Interviewer: Here are the sequences we start from.
Target: MAAGVLVLQPGEKDTQEPHDSDEVYYIIKGDGFLKIKDADYPISENKMYFVGSKVPHFFHGNSKELTVLYFFGGPDS
Starting design, an antibody Fv: VH: EVQLLESGGGLVQPGGSLRLSCAASGFSFLYYVMSWVRQAPGKGLEWVSAIQGFLNFIYYADSVKGRFTISRDNSKNTLYLQMNSLRDEDTAVYYCAKLSERRLRYWIADWGQGTLVTVSS VL: DIQMTQSPSSLSASVGDRVTITCQASQDIRKNLNWYQQRPGKAPKLLIFEATYLQTGVPSRFSGSGSGTDFTFTISSLQPEDIATYYCQQGYGFPLTFGQGTKLEIK

Backbone model:
């Protein structure tokens, strides 16, 4: 099990490549969207989001500083 | 504007102790991994220690384990390095560093000006 | 621990020259390799992160490439203000480790 914190400024790109681990995100604060493949999901504080292994995704469109706690426990690519 | 201002460097005898401070401003201190990196005179860069803010993880280089203690006071936006049992090889400029992170991979986006620690008999 | 071997240790070049510095990791670090510039008497400054991304405010003559174990840092046209020591650093995991540095001088 690994954990960390992503902090994303407005306009800053979330540079991610698909990875081998399932991942869970918890929104500590901020706004924006989580794009999963071709679908774009609005995010809210105190909500959690699951992204399966190898699924392309990234956060974007935040109007203020976005702070996200992340966890992954499987193989890491 | 990110600012990292180190203090507490000086001359100390071997076996002595010294406490470094780094006053931080211009970013959400709580959520960033903070680190110390040192450079002996005329030598390269050596990572010393890192501490997460929101999570409870702390990391040390083998050369300092058991002698150095990294800590932070998030209410004062201040990073500390307590250095005990100092040795001649600890003589260096000590830099405060703010780490950027993606999926537990790191780079040092911002550096302080450094504070000189001299360990000499 | 991941060892970083940087080459060359020192380098002399003329203004306008293309300068290349290499860095080799002792294991696969994917693209988690960063480059720093340190001018004499100054703190280091981030130039490139994640092998290829240029830090904000860094001139476009600086670039990086590579993945896995072999990485390259390039200055496309050397300028007088580029006199510095350059360091690579793996960001794959703790302990973070640096190359030994490359001292760049003008002929």
């Amino acid at each position: 099990m690994a954990a960390g914190v992503l902090v994303l400024q407005p306009g800053e790109k979330d540079t991610q490549e698909p990875h081998d681990s399932d991942e869970v995100y918890y929104i500590i604060k901020g706004d924006g969207f989580l794009k999963i493949k071709d679908a774009d999901y609005p995010i809210s504080e105190n909500k959690m989001y699951f992204v399966g292994s190898k699924v392309p995704h990234f956060f974007h469109g935040n109007s203020k500083e976005l702070t996200v706690l992340y966890f992954f426990g499987g193989p890491d690519s | 504007e990110v600012q990292l201002l180190e203090s507490g460097g000086g001359l100390v005898q071997p076996g002595g102790s010294l406490r470094l401070s780094c006053a931080a401003s211009g970013f959400s201190f709580l959520y960033y991994v903070m680190s110390w990196v040192r450079q002996a005179p005329g030598k390269g860069l050596e990572w010393v220690s890192a501490i997460q803010g929101f999570l409870n993880f702390i990391y040390y280089a083998d050369s300092v384990k058991g002698r150095f203690t990294i800590s932070r006071d998030n209410s004062k936006n201040t990073l500390y390095l307590q250095m005990n049992s100092l040795r001649d090889e600890d003589t260096a400029v000590y830099y405060c560093a703010k780490l950027s992170e993606r999926r537990l991979r790191y780079w040092i986006a911002d550096w302080g000006q450094g504070t000189l620690v001299t360990v000499s008999s | 621990d991941i060892q970083m071997t940087q080459s060359p240790s020192s380098l002399s070049a003329s203004v306008g020259d293309r300068v290349t510095i290499t860095c080799q990791a002792s294991q696969d670090i994917r693209k988690n390799l960063n480059w720093y510039q340190q001018r004499p008497g100054k703190a280091p400054k981030l130039l490139i992160f994640e092998a290829t991304y240029l830090q904000t405010g860094v001139p476009s003559r600086f670039s990086g490439s590579g993945s896995g174990t072999d990485f390259t840092f390039t200055i496309s046209s050397l300028q007088p203000e580029d006199i510095a020591t350059y360091y690579c650093q793996q960001g794959y995991g703790f302990p973070l480790t640096f190359g030994q540095g490359t001292k760049l001088e003008i002929k």
What is this target?

Designer: It's a cupin 2 domain-containing protein from Nitrososphaerota, and this sequence may be only one domain of it. Cupins are small beta-barrel proteins. Every structure and every binding outcome we discuss is calculated; none is a laboratory measurement.

Interviewer: And the site?

Designer: It's a greasy strand surface with charge around it. The target's A3, G4, V5, L6 and V7 run along one strand, with I28, T67, Y70 and F72 on others. The target's E12, D14, E23, E65 and D76 supply negative charge. In the starting model, heavy Y31 and F54 pack on V5 and I28, heavy L55 covers A3 and G4, and heavy R102 and R103 form salt bridges with the acids. The light chain sits at the edge, near the target's T15 and S77. Numbering is sequential along each chain, not an antibody scheme.

Interviewer: The parent is the starting design, then. The first trial pairs S to N at heavy position 28 with Q to L at heavy position 52. Does that strengthen binding to the target?

Designer: No, binding is predicted to get weaker. In the parent, heavy S28 hydrogen-bonds to the target's E65, and heavy Q52 only grazes A3. With both edits in place, neither new side chain is placed reliably in the model. Losing a polar partner for E65 may contribute, but the pair can't be separated here. The parent stays.

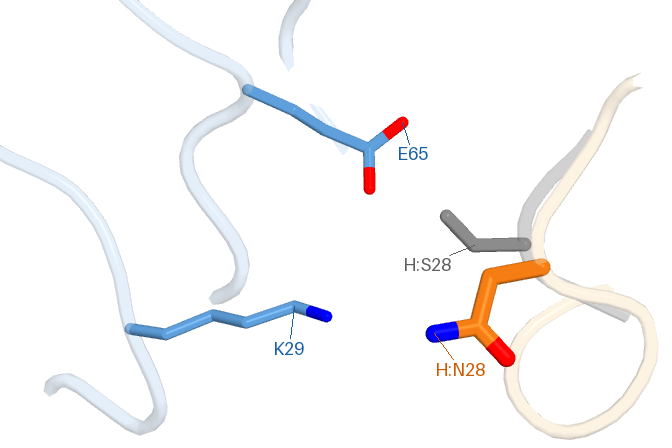
Close-up of S to N at heavy position 28, with the old side chain in gray, the new one in orange and the target's K29 and E65 in blue. Each close-up shows one of several predicted models, with close polar atoms joined by dashes; the text goes by what most predictions agree on, which may be fewer bonds.

Interviewer: Next, L to R at heavy position 104. Would you expect it to loosen the hold on the target?

Designer: No, the prediction is that it tightens it. Heavy L104 offers only its backbone, hydrogen-bonded to the target's Y70. R104 keeps that bond and lays its longer side chain against A2 and F72. That added contact is the likely gain, even though light R30 loses its packing on S77. R104 is carried forward into the parent.

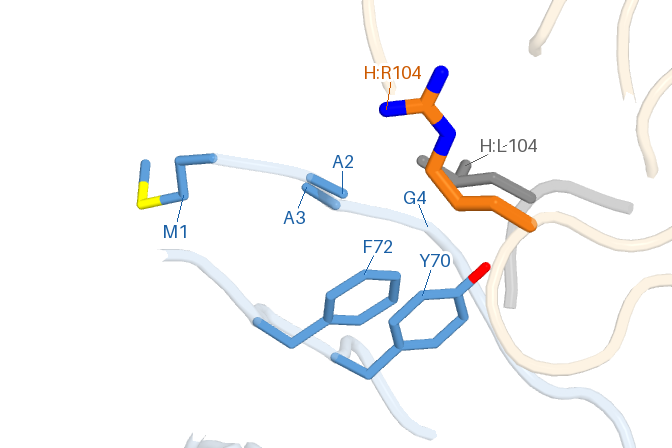
Close-up of L to R at heavy position 104, with the target's M1, A2, A3, G4, Y70 and F72.

Interviewer: Imagine a version that differs from the parent only by Y to H at heavy position 31 and E to S at light position 50. How would its affinity compare?

Designer: Much lower than the parent's, by prediction. Heavy Y31 packs on the target's V5, I28 and T67; H31 keeps only T67, adding a hydrogen bond there. Heavy F54 also loses V5. On the light chain, E50's hydrogen bond to T15 disappears with S50. Histidine is smaller and more polar than tyrosine, so it probably suits the greasy V5 and I28 less well, but the two edits aren't tested apart. The parent is unchanged.

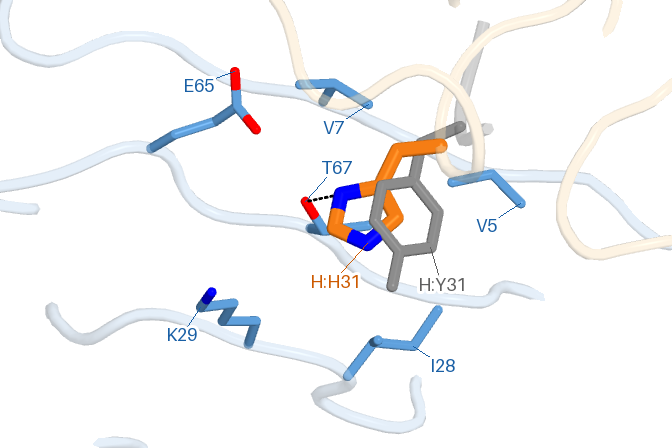
Close-up of Y to H at heavy position 31, with the target's V5, V7, I28, K29, E65 and T67.

Interviewer: Back to heavy position 28, this time S to P alone. If that variant were built, would it beat the parent?

Designer: Probably not; the prediction is that it falls short. P28 still rests against the target's E65, but the hydrogen bond S28 makes is gone. Proline's side chain is nonpolar, a poor match for an acid. Some neighbouring packing goes too: heavy L55 on L69, and heavy R104 on A2. The parent keeps S28.

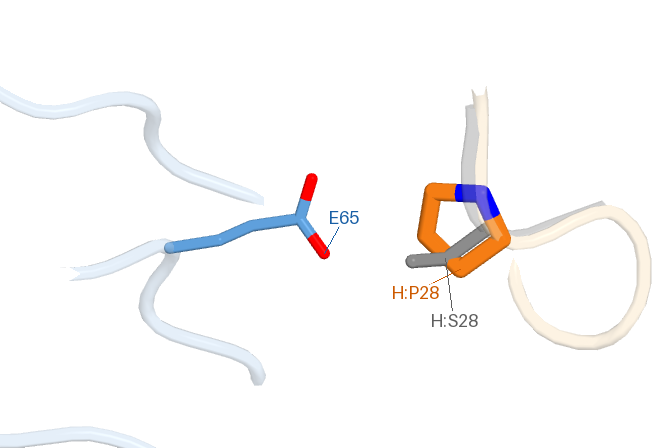
Close-up of S to P at heavy position 28, with the target's E65.

Interviewer: Over to the light chain: Y to L at position 53. Would swapping the parent for this variant improve things?

Designer: No, it's predicted to be a lateral change. Light Y53 packs on the target's T15, and L53 has no steady contact. Since losing it costs nothing visible, that packing is probably worth little. Heavy E101 picks up contact with V5 in the same model. The edit isn't adopted.

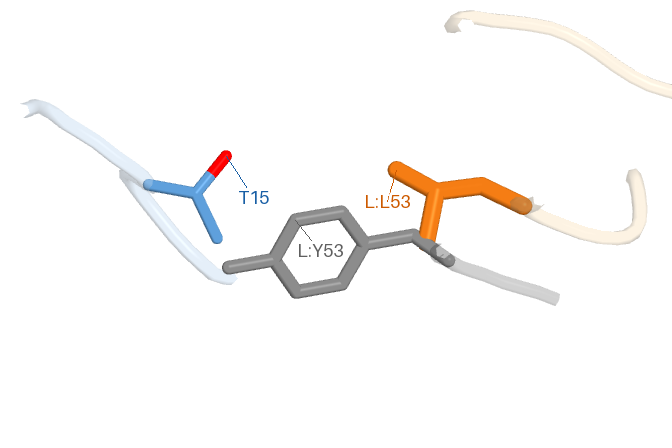
Close-up of Y to L at light position 53, with the target's T15.

Interviewer: Now R to V at heavy position 104. Does it strengthen binding?

Designer: No, binding is expected to stay about the same. V104 packs on the target's A2 and F72 as R104 does, adds Y70, and keeps the backbone hydrogen bond to Y70. So the arginine's charge is probably not what matters here; covering those residues may be enough. R104 stays in the parent.

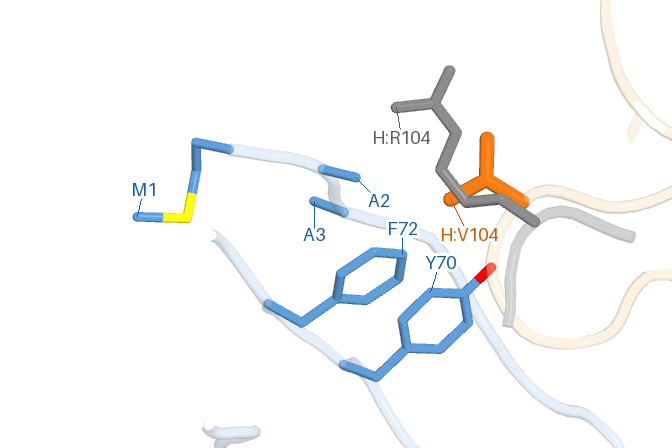
Close-up of R to V at heavy position 104, with the target's M1, A2, A3, Y70 and F72.

Interviewer: Next is S to K at heavy position 100. Does that loosen the hold?

Designer: No, it's predicted to tighten it. Heavy S100 has no steady contact with the target. K100 forms a salt bridge with E12, and its side chain hydrogen-bonds to the backbone of V7. A long, positive side chain reaching an acid is the plausible reason. Heavy E101 also gains packing on V5, while R104 lets go of A2. K100 joins R104 in the parent.

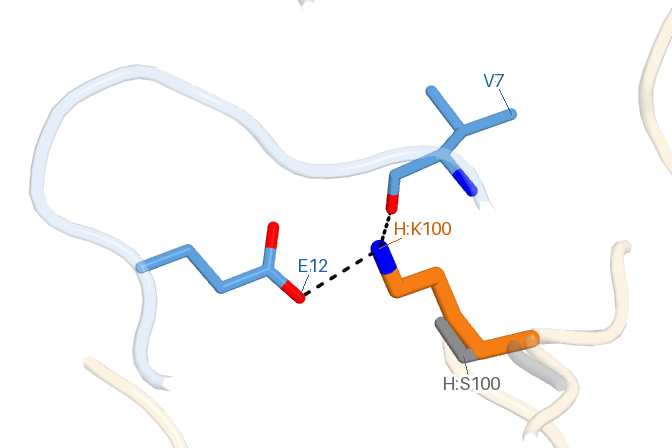
Close-up of S to K at heavy position 100, with the target's V7 and E12.

Interviewer: Picture the parent with Y to V at heavy position 32 and E to A at heavy position 101. How does its affinity compare?

Designer: Far lower, according to the prediction. Heavy Y32 packs on the target's V7 and hydrogen-bonds to Q9; V32 keeps only the packing. Heavy E101 packs on G4, V5 and Y70, and its side chain hydrogen-bonds to Y70 and to the backbone of V5. A101 merely grazes V5 and L6. Neither replacement side chain can hydrogen-bond, which probably hurts, though the shares of the two edits are unknown. The parent stands.

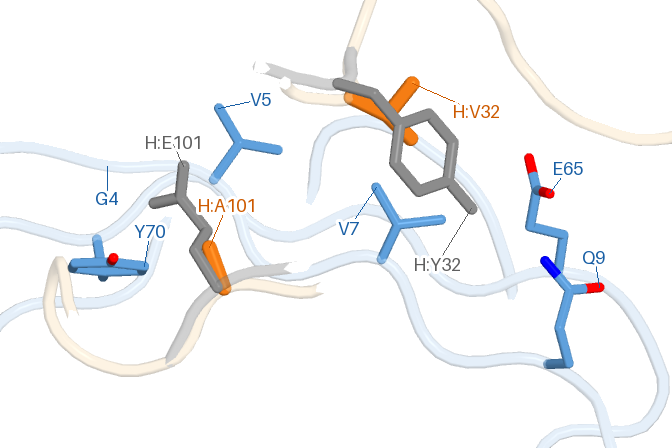
Close-up of Y to V at heavy position 32 and E to A at heavy position 101, with the target's G4, V5, V7, Q9, E65 and Y70.

Interviewer: Assuming V to T at heavy position 33 were built, would it beat the parent?

Designer: Probably not; the two are predicted to be even. Neither V33 nor T33 has steady contact with the target. Heavy E101 loses its packing on G4 and Y70 in this model, yet the ranking hardly moves, and the contacts don't say why. The parent keeps V33.

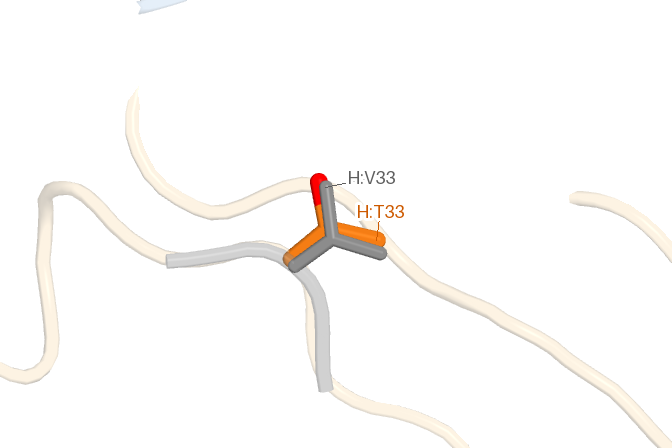
Close-up of V to T at heavy position 33, where no target residue is close enough to be drawn.

Interviewer: Here's heavy position 32 on its own: Y to G. Is that an improvement over the parent?

Designer: No, it's a predicted setback. G32 has no side chain, so both the packing on the target's V7 and the hydrogen bond to Q9 vanish. Packing on V5 by heavy Y31 and E101 goes as well, as does F54's on L69, though heavy L55 gains V5. The simplest inference is that the tyrosine's bulk and polar group are useful here. Y32 remains.

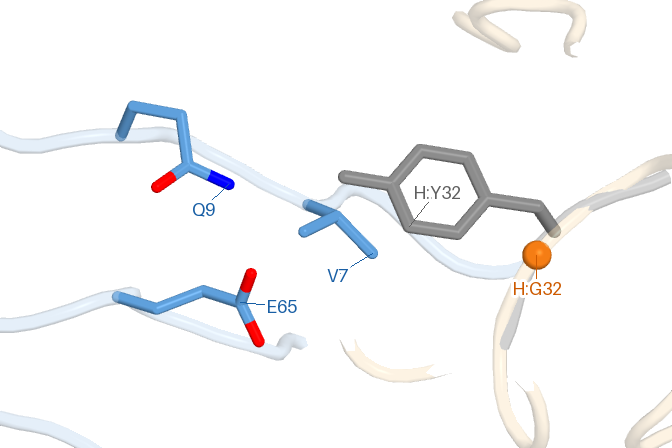
Close-up of Y to G at heavy position 32, with the target's V7, Q9 and E65.

Interviewer: Light position 53 again, now Y to P. Does it strengthen binding?

Designer: No, binding is predicted to stay about level. P53, like L53 before it, loses the packing on the target's T15. Heavy E101 also drops its contact with V5. This fits the view that the tyrosine contributes little at this edge. The parent doesn't change.

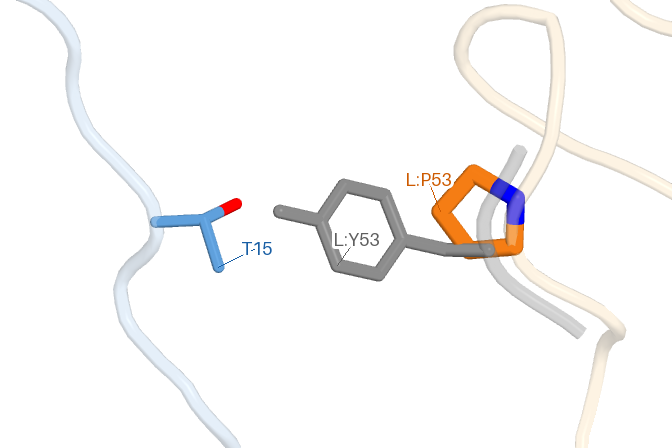
Close-up of Y to P at light position 53, with the target's T15.

Interviewer: Would R to N at heavy position 105 loosen the hold?

Designer: Yes, the prediction is that it loosens. The contacts explain this only weakly: R105 just grazes the target's D76, and N105 has no steady contact. Removing a positive charge near an acid may play a part. Heavy R104 regains A2, which evidently doesn't compensate. R105 stays.

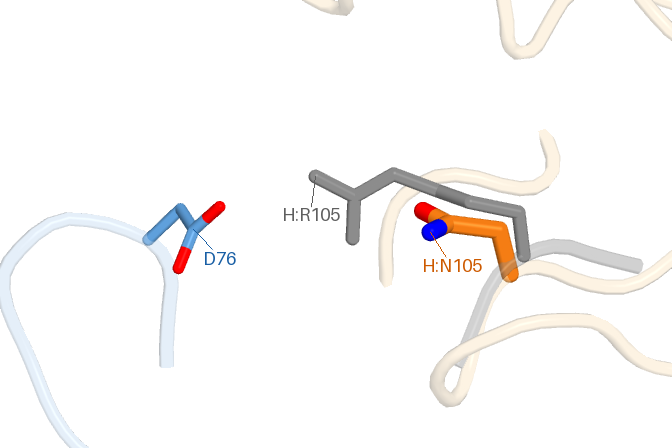
Close-up of R to N at heavy position 105, with the target's D76.

Interviewer: Take the parent and make R to Y at heavy position 102 together with R to Q at light position 30. How does affinity compare?

Designer: Lower than the parent's, by prediction. Heavy R102 packs on the target's L6 and Q16 and forms a salt bridge with D14. Y102 makes good contacts of its own, packing on L6, T15 and Q16 and hydrogen-bonding to D14 and the backbone of Q16, but the salt bridge is gone. Light R30 packs on S77 and hydrogen-bonds to its backbone; Q30 does neither. Both edits remove a positive charge from an acidic neighbourhood, a possible reason, but neither can be singled out. Both arginines stay.

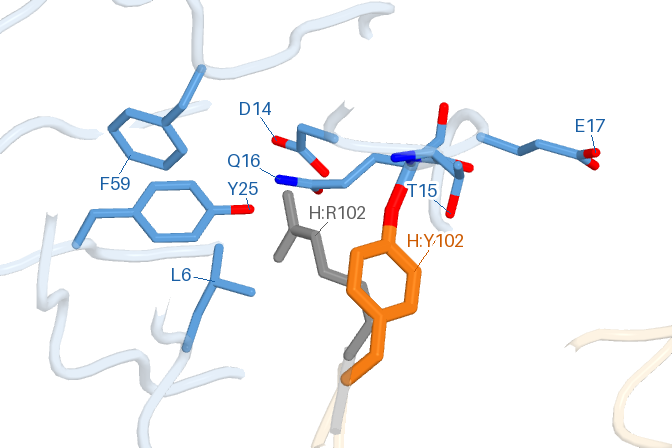
Close-up of R to Y at heavy position 102, with the target's L6, D14, T15, Q16, E17, Y25 and F59.

Interviewer: If K to R at heavy position 100 were built, would it win?

Designer: Probably not; they'd be even, on the prediction. R100 reproduces K100's contacts: the salt bridge with the target's E12 and the hydrogen bond to the backbone of V7. Either long, positive side chain seems to do the job. The parent keeps K100.

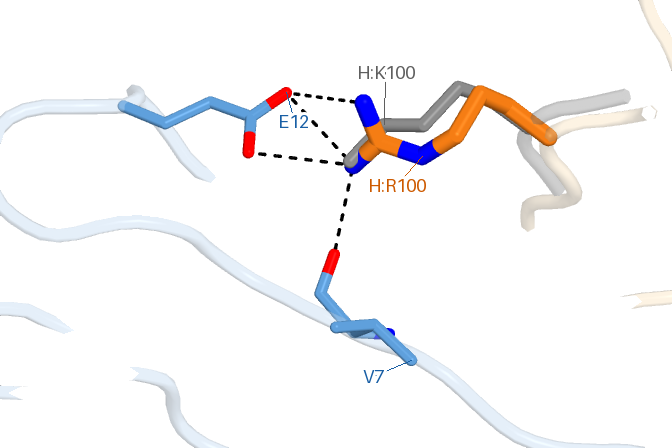
Close-up of K to R at heavy position 100, with the target's V7 and E12.

Interviewer: Next, M to I at heavy position 34 with G to I at heavy position 53. Would that swap improve the design?

Designer: Yes, it's a predicted improvement. The contacts don't really explain it, because none of the old or new side chains touches the target steadily. Nearby, heavy F57 gains packing on A3 while F54 loses L69. An indirect effect on the loops is possible, but that is a guess, and the credit can't be divided. I34 and I53 both enter the parent, alongside R104 and K100.

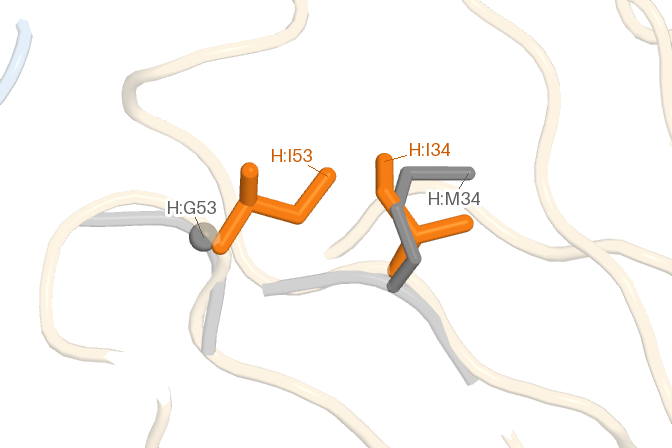
Close-up of M to I at heavy position 34 and G to I at heavy position 53, where no target residue is close enough to be drawn.

Interviewer: Does A to D at heavy position 109 strengthen binding?

Designer: No, the prediction is no real change. Neither A109 nor D109 touches the target. Elsewhere, heavy R102 gains a hydrogen bond to the backbone of V7 and R103 loses its salt bridge with D76, which may roughly cancel. A109 stays.

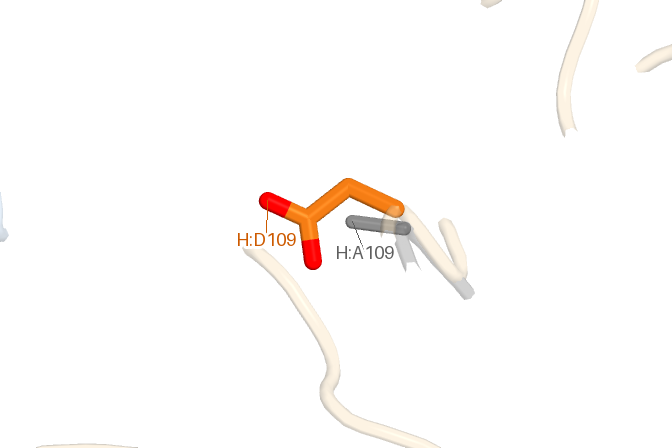
Close-up of A to D at heavy position 109, where no target residue is close enough to be drawn.

Interviewer: And S to T at heavy position 28 with E to Q at heavy position 101: does the hold loosen?

Designer: Yes, by a large margin in the prediction. T28 keeps the hydrogen bond to the target's E65, so suspicion falls on position 101. There, Q101 only grazes the strand where E101 packs and hydrogen-bonds to Y70 and the backbone of V5. Heavy R104 also loses its hydrogen bonds to A3 and Y70. New contacts by R102 and R103 don't make up for it. Still, E to Q isn't tested alone. The parent holds.

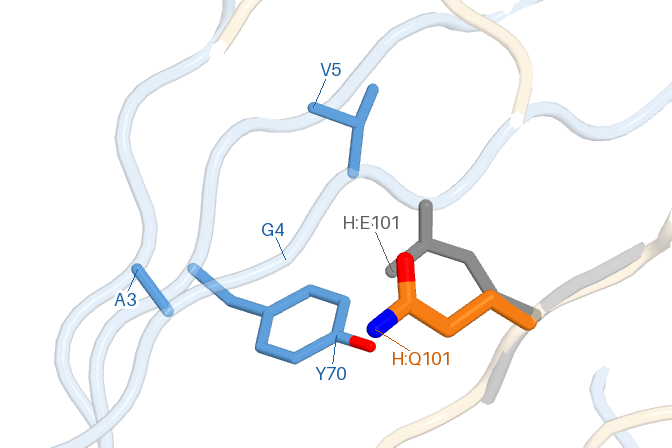
Close-up of E to Q at heavy position 101, with the target's A3, G4, V5 and Y70.

Interviewer: So which design finishes best?

Designer: The parent from the M34I and G53I trial. It differs from the start by R104, K100, I34 and I53, all on the heavy chain, and it is predicted to bind far better than the starting design.
Final design: VH: EVQLLESGGGLVQPGGSLRLSCAASGFSFLYYVISWVRQAPGKGLEWVSAIQIFLNFIYYADSVKGRFTISRDNSKNTLYLQMNSLRDEDTAVYYCAKLKERRRRYWIADWGQGTLVTVSS VL: DIQMTQSPSSLSASVGDRVTITCQASQDIRKNLNWYQQRPGKAPKLLIFEATYLQTGVPSRFSGSGSGTDFTFTISSLQPEDIATYYCQQGYGFPLTFGQGTKLEIK

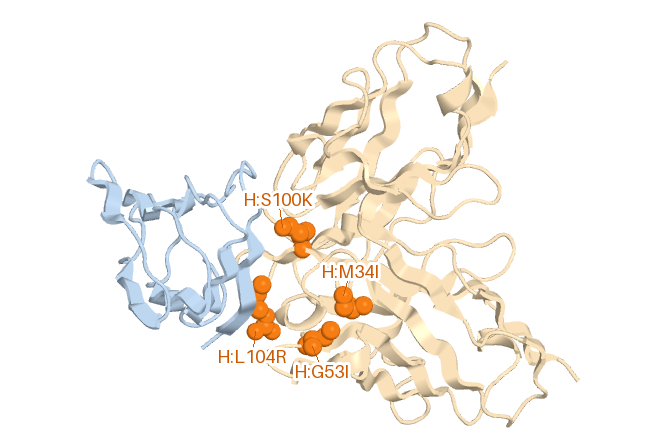
The whole final complex, with the target in pale blue, the binder in pale orange and the side chains that differ from the start as orange spheres.

Interviewer: What does this target want from a binder?

Designer: The predictions favor a heavy chain that covers the greasy strands and answers the acids around them. At heavy 100, use a long, positive side chain: lysine and arginine both reach the target's E12. At 104, arginine and valine rank alike, and arginine beats leucine, so contact with A2 and F72 seems to count for more than charge. Keep arginine at 105, though the reason is unclear, and preferably at 102, where its replacement is tested only alongside a light-chain edit.

At heavy 32, keep tyrosine for V7 and Q9; glycine alone is worse. At 31, an aromatic that covers V5 and I28 looks right, and at 101 glutamate looks hard to replace, but those losses all come from paired edits. At 28, a small hydroxyl side chain suits E65, and proline doesn't.

Isoleucines at 34 and 53 help as a pair, for reasons the contacts don't show. Light 53 tolerates change, as do heavy 33 and 109, so they're poor places to look for gains. Above all, avoid stripping positive charge from the side facing the acids, or trading away side chains that both pack and hydrogen-bond along the central strand.